Q: The target is putative ferrous iron transport protein A from Bdellovibrio: MNLHDMTIKSGQSVEITGFAGEDVLRERLHEMGLRVGSIITILGKAPFGGPLLIRFNTSFLALRKEEASCALVMLK

The starting nanobody, numbered sequentially, is: QLQLVESGGGLVQAGGSLRLSCTASGSTWLQGWFRQGPGKEREFVAYIDVDGGDTVYADSVKGRFTISRDNAKNTLYLQMNSLKSEDTAVYYCAALPAKNYAISVWGKGTRVTVSS

Predicted structure:
């Protein structure tokens, strides 16, 4: 599944298992420090494909739908 | 130097309301509210997109809190209604400086105490 999947709920943690999609979006995720093996916690999601707010290490990141769709994840 | 200053905190009875404000000393996008309760880690409260259209709320505050931004005053607001004792915390505003992807600038915080 990817990070935009509707079944992932606020408060859940996921592990990044890979990246897919457009190169520019994958590079943005890399610039945010996200890597395969990163553990992230979902903090909240705006309706209608708006931003997803996550916690990663000590950082809080806001991802758009397009960026979140590029991160492949599994529930922890 | 970019500085964020929160105001509007105080003591309020459970069920009451407060409105928090945040101003920035420089050019930035004020985008979020976080809080830290006694003995707890800082937690997400509310976030507003750079364009001011999309908002995100923590589940614990949905329907009670509203984030907004007045770009003319460079001010971020948090309207807090139906306050509960568990809302007691130091509240911080947060900014995402230009060309950063992470929230990286924090205010000094304003204390909110909700009494029963």
């Amino acid at each position: 599944m990817n990070l935009h999947d509707m079944t992932i709920k606020s408060g859940q943690s996921v592990e990044i298992t890979g990246f897919a999609g457009e190169d520019v979006l994958r590079e943005r995720l890399h610039e945010m420090g996200l890597r395969v093996g990163s553990i992230i916690t979902i903090l909240g999601k705006a309706p209608f494909g708006g931003p997803l707010l996550i916690r990663f290490n000590t950082s809080f990141l806001a991802l758009r739908k397009e960026e979140a769709s590029c991160a492949l994840v599994m529930l922890k | 130097q970019l500085q964020l200053v929160e105001s509007g905190g105080g003591l309020v009875q459970a069920g009451g309301s407060l409105r928090l404000s945040c101003t920035a000393s420089g050019s930035t996008w004020l985008q979020g509210w976080f809080r830290q309760g006694p003995g707890k880690e800082r937690e997400f409260v509310a976030y507003i997109d750079v364009d001011g259209g999309d908002t995100v709320y923590a589940d614990s505050v949905k329907g009670r809190f509203t984030i907004s931004r007045d770009n003319a005053k460079n001010t971020l607001y948090l309207q807090m209604n139906s306050l509960k004792s568990e809302d007691t915390a130091v509240y911080y505003c947060a900014a995402l400086p230009a060309k950063n992807y992470a929230i990286s600038v924090w205010g000094k915080g304003t204390r909110v105490t909700v009494s029963s």

A: Every structure and binding outcome here is computed rather than measured.

Q: What does Tyr47Phe do in the binder?

A: Computed binding stays about the same, so the baseline is unchanged. Tyr47, at the edge of CDR2, rests against target Pro51, Leu53 and Ala62. Phenylalanine keeps the first two and trades Ala62 for Gly44, suggesting that the ring matters more than the hydroxyl in this design.

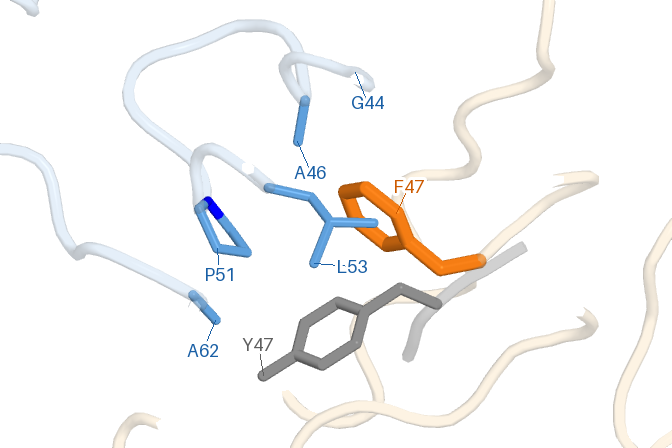
Tyr47Phe, with the old side chain gray, the new one orange, and target Gly44, Ala46, Pro51, Leu53 and Ala62 blue. These views use one predicted model apiece and draw its polar contacts as dashes; a bond that most other predictions lack is treated as absent in the text.

Q: How does Thr55Met fare?

A: It comes out level in the prediction and is not kept. Either side chain only grazes target Ala46 and Pro47. Elsewhere, binder Tyr101 loses its contact with target Met32, and binder Ile103 loses its packing and backbone hydrogen bond with target Phe60. The contacts do not explain why these losses cost so little.

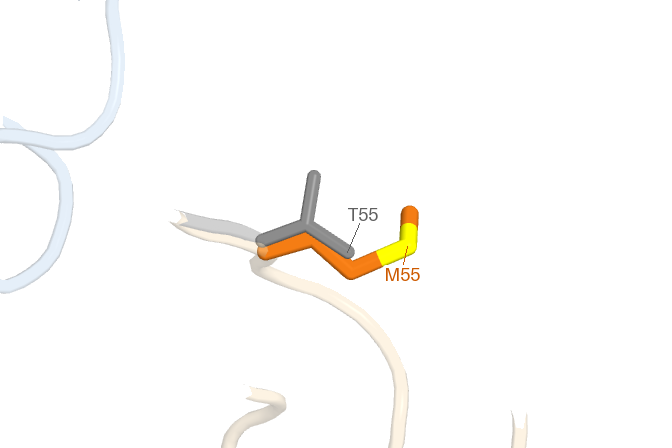
Thr55Met, with no target residue near enough to be drawn.

Q: And Val56Asp?

A: It is predicted to weaken binding greatly. Val56, just past CDR2, lies against the target strand at Gly44, Lys45 and Ala46, whereas the mutant cannot be placed reliably. A likely reason is the cost of stripping water from a short, charged side chain held so close to the strand.

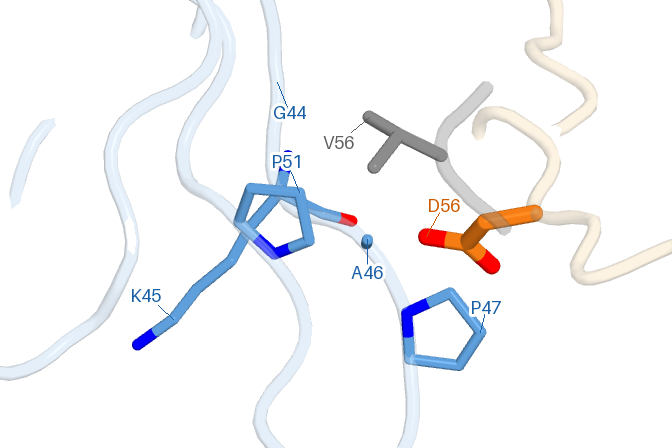
Val56Asp beside target Gly44, Lys45, Ala46, Pro47 and Pro51.

Q: What about Ala102Tyr, in CDR3?

A: Computed binding hardly moves, and alanine stays. It only brushes target Phe60 and Leu61, while tyrosine packs against Met32, Ser59 and Leu61 and hydrogen-bonds to the backbone of Glu31 and Met32 in a target helix. There seems to be room for a ring, but added contacts need not bring a gain.

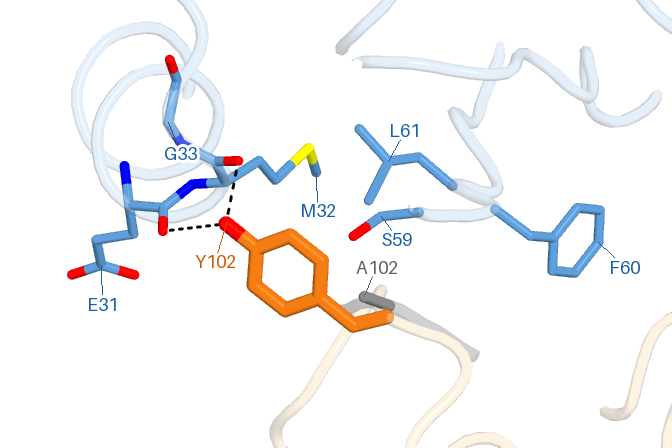
Ala102Tyr among target Glu31, Met32, Ser59, Phe60 and Leu61.

Q: What happens with Tyr47Arg?

A: It underperforms badly in silico. Tyrosine covers a nonpolar patch made of target Pro51, Leu53 and Ala62, and with arginine no dependable binding mode emerges. A flexible, charged side chain is probably a poor substitute for a ring on that surface.

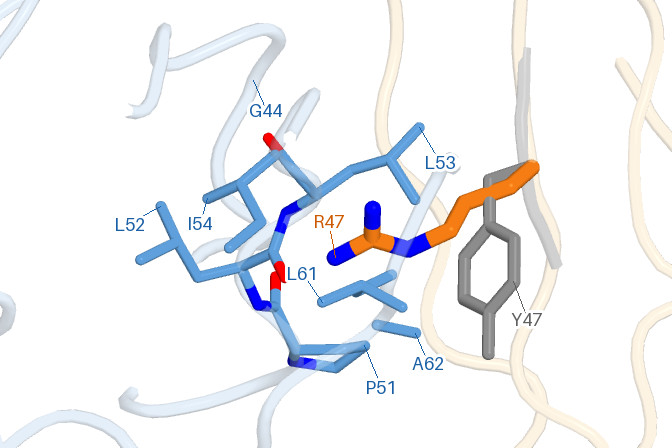
Tyr47Arg laid onto the baseline pose, near target Gly44, Pro51, Leu53 and Ala62.

Q: How does Tyr101Lys compare?

A: Computed binding goes down. Tyr101, in CDR3, leans on target Arg28 and Met32, while the mutant's placement is uncertain. Lysine gives up the broad aromatic face and may bring a positive charge near Arg28, either of which could contribute.

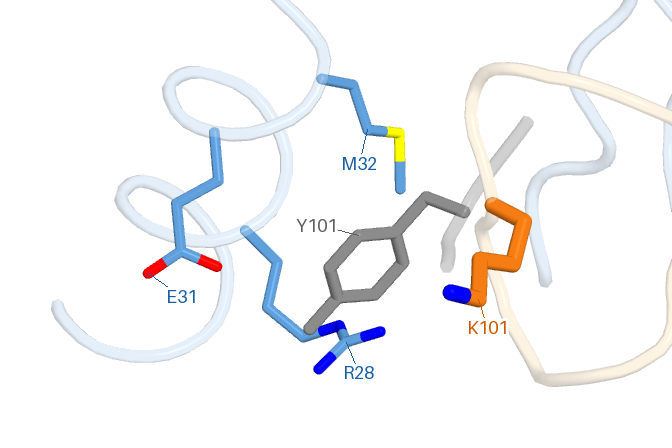
Tyr101Lys beside target Arg28, Glu31 and Met32.

Q: What does Asp54Gly do, in CDR2?

A: It comes out ahead in the prediction and becomes the baseline. Aspartate only skims target Ala46, Gly50 and Pro51, and glycine only skims Pro47. The main changes lie elsewhere: binder Tyr47 gains a hydrogen bond to the backbone of target Gly44, and binder Leu96 now meets target Ala62, although binder Val56 loses target Lys45. Removing the charge or freeing the backbone may let these other residues settle more closely.

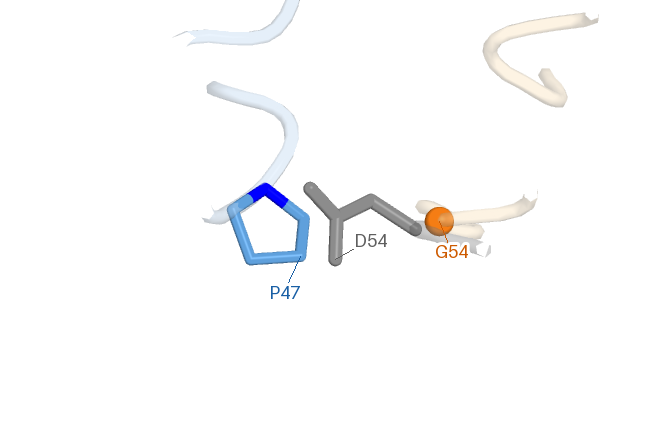
Asp54Gly near target Pro47, with the old binder laid onto the new pose.

Q: On that baseline, what about Tyr47Asp?

A: Computed binding drops steeply. Tyr47 now hydrogen-bonds to the target backbone at Gly44, Ala46 and Pro51 and packs against Gly44, Ala46 and Leu53. The mutant has no trustworthy pose. Aspartate is probably too short to reproduce those bonds and too polar to replace the ring.

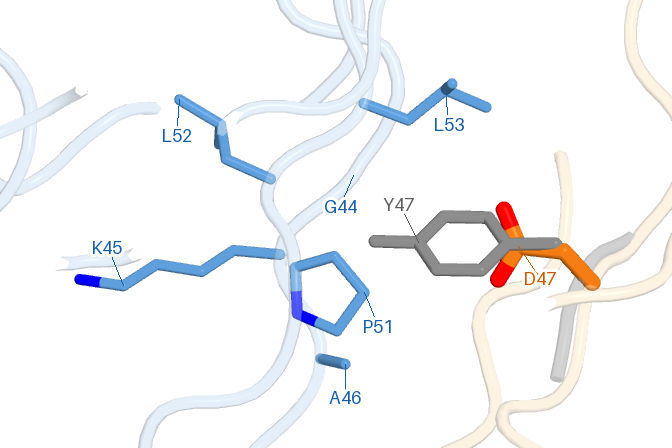
Tyr47Asp laid onto the baseline pose, near target Gly44, Ala46, Pro51 and Leu53.

Q: And Val56Tyr?

A: This mutant falls far behind in the prediction. Valine fits against target Gly44 and Ala46, but with tyrosine the complex is not convincingly modelled. Such small target residues allow a close approach, which may leave little space for a rigid ring.

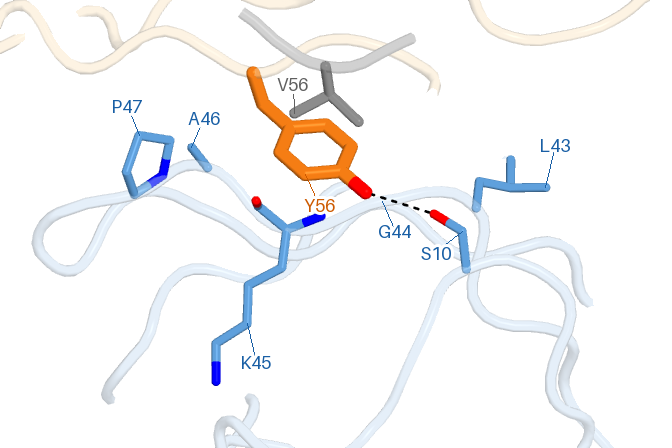
Val56Tyr beside target Ser10 and the stretch from Leu43 to Pro47.

Q: How does Leu96Lys turn out?

A: It is predicted to weaken binding severely. Leu96, early in CDR3, touches target Ala62, and the lysine mutant finds no reliable placement. Alanine's methyl group cannot compensate a charge, so this spot probably needs a nonpolar partner.

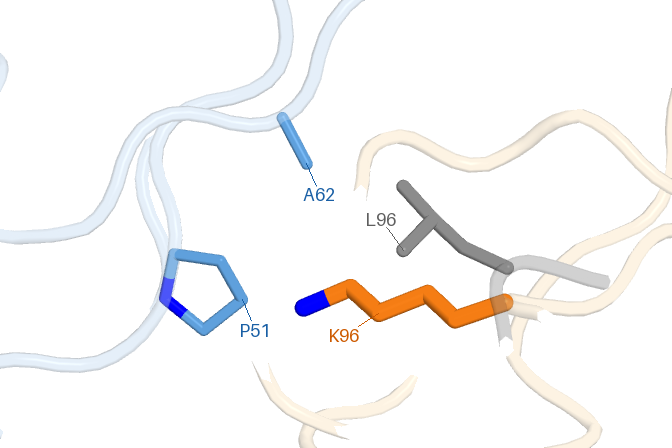
Leu96Lys laid onto the baseline pose, near target Pro51 and Ala62.

Q: What is the result for Val56Trp?

A: It underperforms by a wide margin in silico. Valine's fit against target Gly44 and Ala46 gives way to an uncertain pose, as it does with tyrosine. Hydrophobicity alone appears insufficient here, and the side chain probably has to be compact as well.

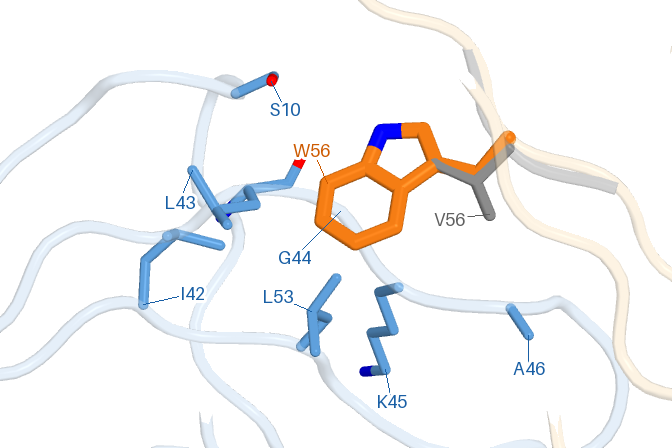
Val56Trp laid onto the baseline pose, near target Ser10, Leu43, Gly44, Ala46 and Leu53.

Q: What about Tyr101Pro?

A: Computed binding goes down sharply. In this baseline, Tyr101 packs against target Met32 and Leu61, hydrogen-bonds to the backbone of Glu31, and pairs backbone to backbone with Ala62. Proline retains the Met32 and Ala62 interactions but loses the others.

The pose also shifts. Binder Trp29 comes away from target Pro51, Ala62 and Arg64, while binder Tyr47 picks up target Pro51 and binder Val56 regains target Lys45. Tyrosine's reach may therefore help orient the whole nanobody.

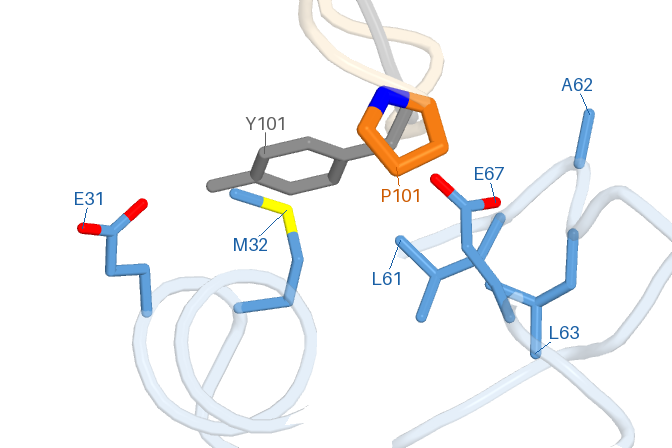
Tyr101Pro among target Glu31, Met32, Leu61 and Ala62.

Q: How does Leu96Ile fare?

A: It is predicted to strengthen binding greatly, and it joins Asp54Gly in the baseline. Both isomers touch target Ala62, so the contacts do not explain the size of the gain. Isoleucine stays nonpolar but branches nearer the backbone, which might improve the fit or steady CDR3.

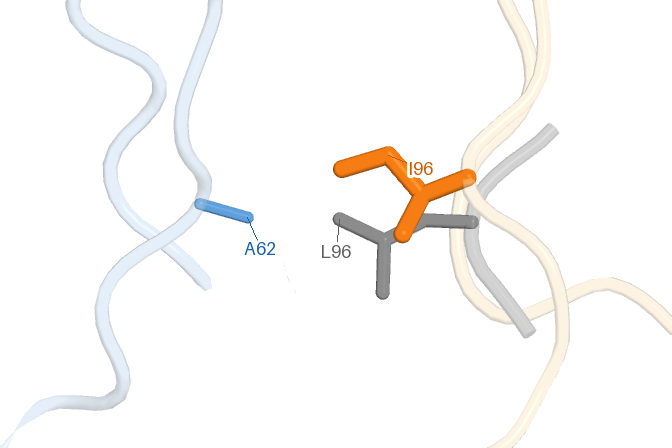
Leu96Ile beside target Ala62.

Q: What happens with Val56Glu?

A: It comes out behind the new baseline in the prediction. Glutamate keeps target Gly44 but exchanges Ala46 for Lys45, and binder Tyr47 adds packing against target Pro51. No salt bridge to Lys45 appears, so the charge seems to earn too little to offset losing valine's compact, nonpolar fit.

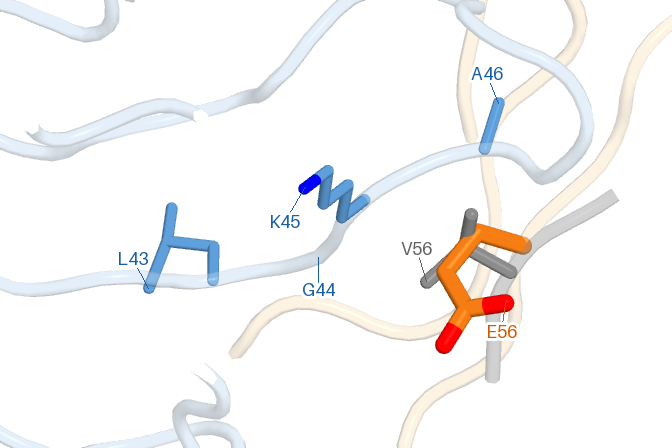
Val56Glu beside target Leu43, Gly44, Lys45 and Ala46.

Q: And Tyr47Val?

A: The mutant underperforms in silico. Valine holds on to target Leu53 alone, losing the packing against Gly44 and Ala46 and the hydrogen bonds to the target backbone. Since phenylalanine is tolerated in the starting design, the likeliest reading is that this position needs a ring's reach and flat surface.

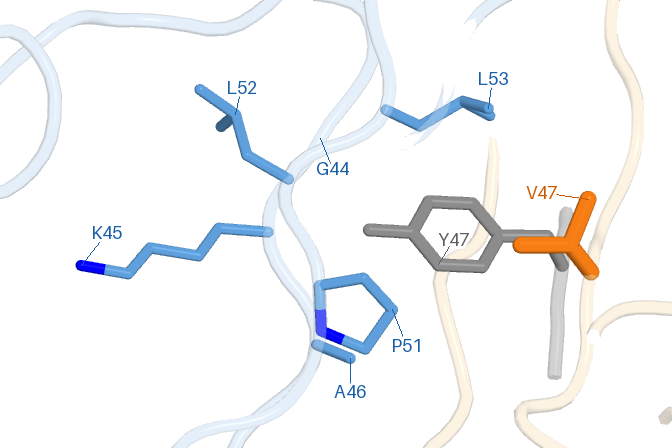
Tyr47Val near target Gly44, Ala46, Pro51 and Leu53.

Q: What does Gly52Thr do?

A: Computed binding goes up, and the mutation is kept. Gly52, in CDR2, has no consistent contact with the target, whereas threonine reaches Phe48 in a target loop. Its small side chain plausibly extends the interface by covering part of that ring.

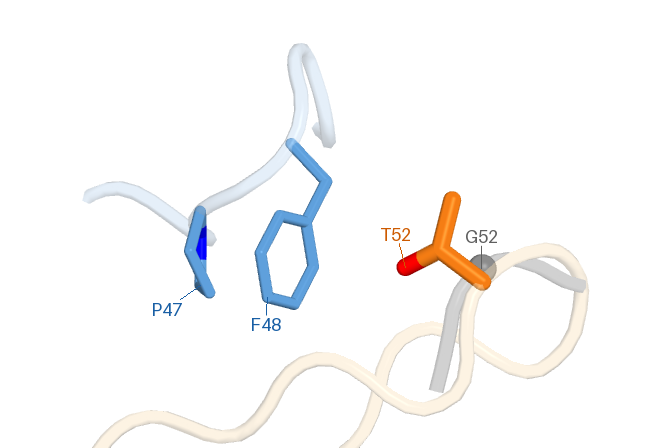
Gly52Thr beside target Pro47 and Phe48.

Q: Which design ranks highest overall?

A: The Asp54Gly/Leu96Ile/Gly52Thr mutant, which far outperforms the start in silico and has a confidently predicted interface. Its sequence is: QLQLVESGGGLVQAGGSLRLSCTASGSTWLQGWFRQGPGKEREFVAYIDVDTGGTVYADSVKGRFTISRDNAKNTLYLQMNSLKSEDTAVYYCAAIPAKNYAISVWGKGTRVTVSS

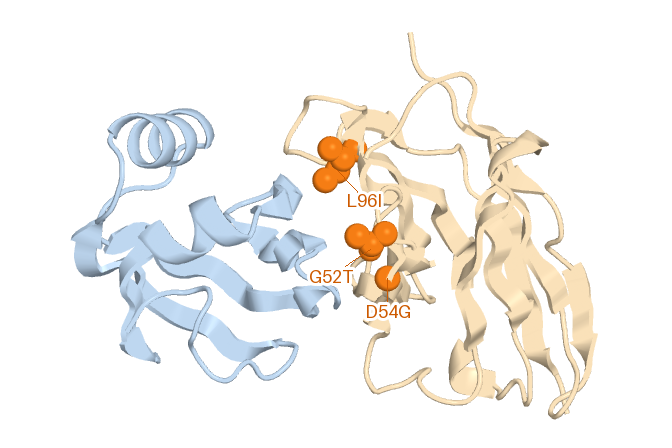
The whole complex, with the target pale blue, the binder pale orange and the side chains changed in Asp54Gly/Leu96Ile/Gly52Thr as orange spheres.

Q: What does this target want from a binder?

A: The predictions favor mostly nonpolar packing across the target's strands, supported by hydrogen bonds to its backbone. On the binder, that means an aromatic ring at 47 against target Leu53 and its neighbors, a compact valine at 56 against target Gly44 and Ala46, isoleucine at 96 against target Ala62, and tyrosine at 101 reaching target Glu31, Met32 and Leu61. In CDR2, they prefer glycine to aspartate at 54 and threonine to glycine at 52.

The modelled interface also uses binder Phe34, Ile103 and Trp106 around target Phe60, binder Phe44 on target Leu43 and Leu53, and binder Trp29 and Asp49 at target Pro51, although no mutant tests these positions.

The predictions disfavor charge at binder positions 47, 56, 96 and 101, bulky rings at 56, valine at 47 and proline at 101. The larger side chains tried at 55 and 102 bring no computed benefit.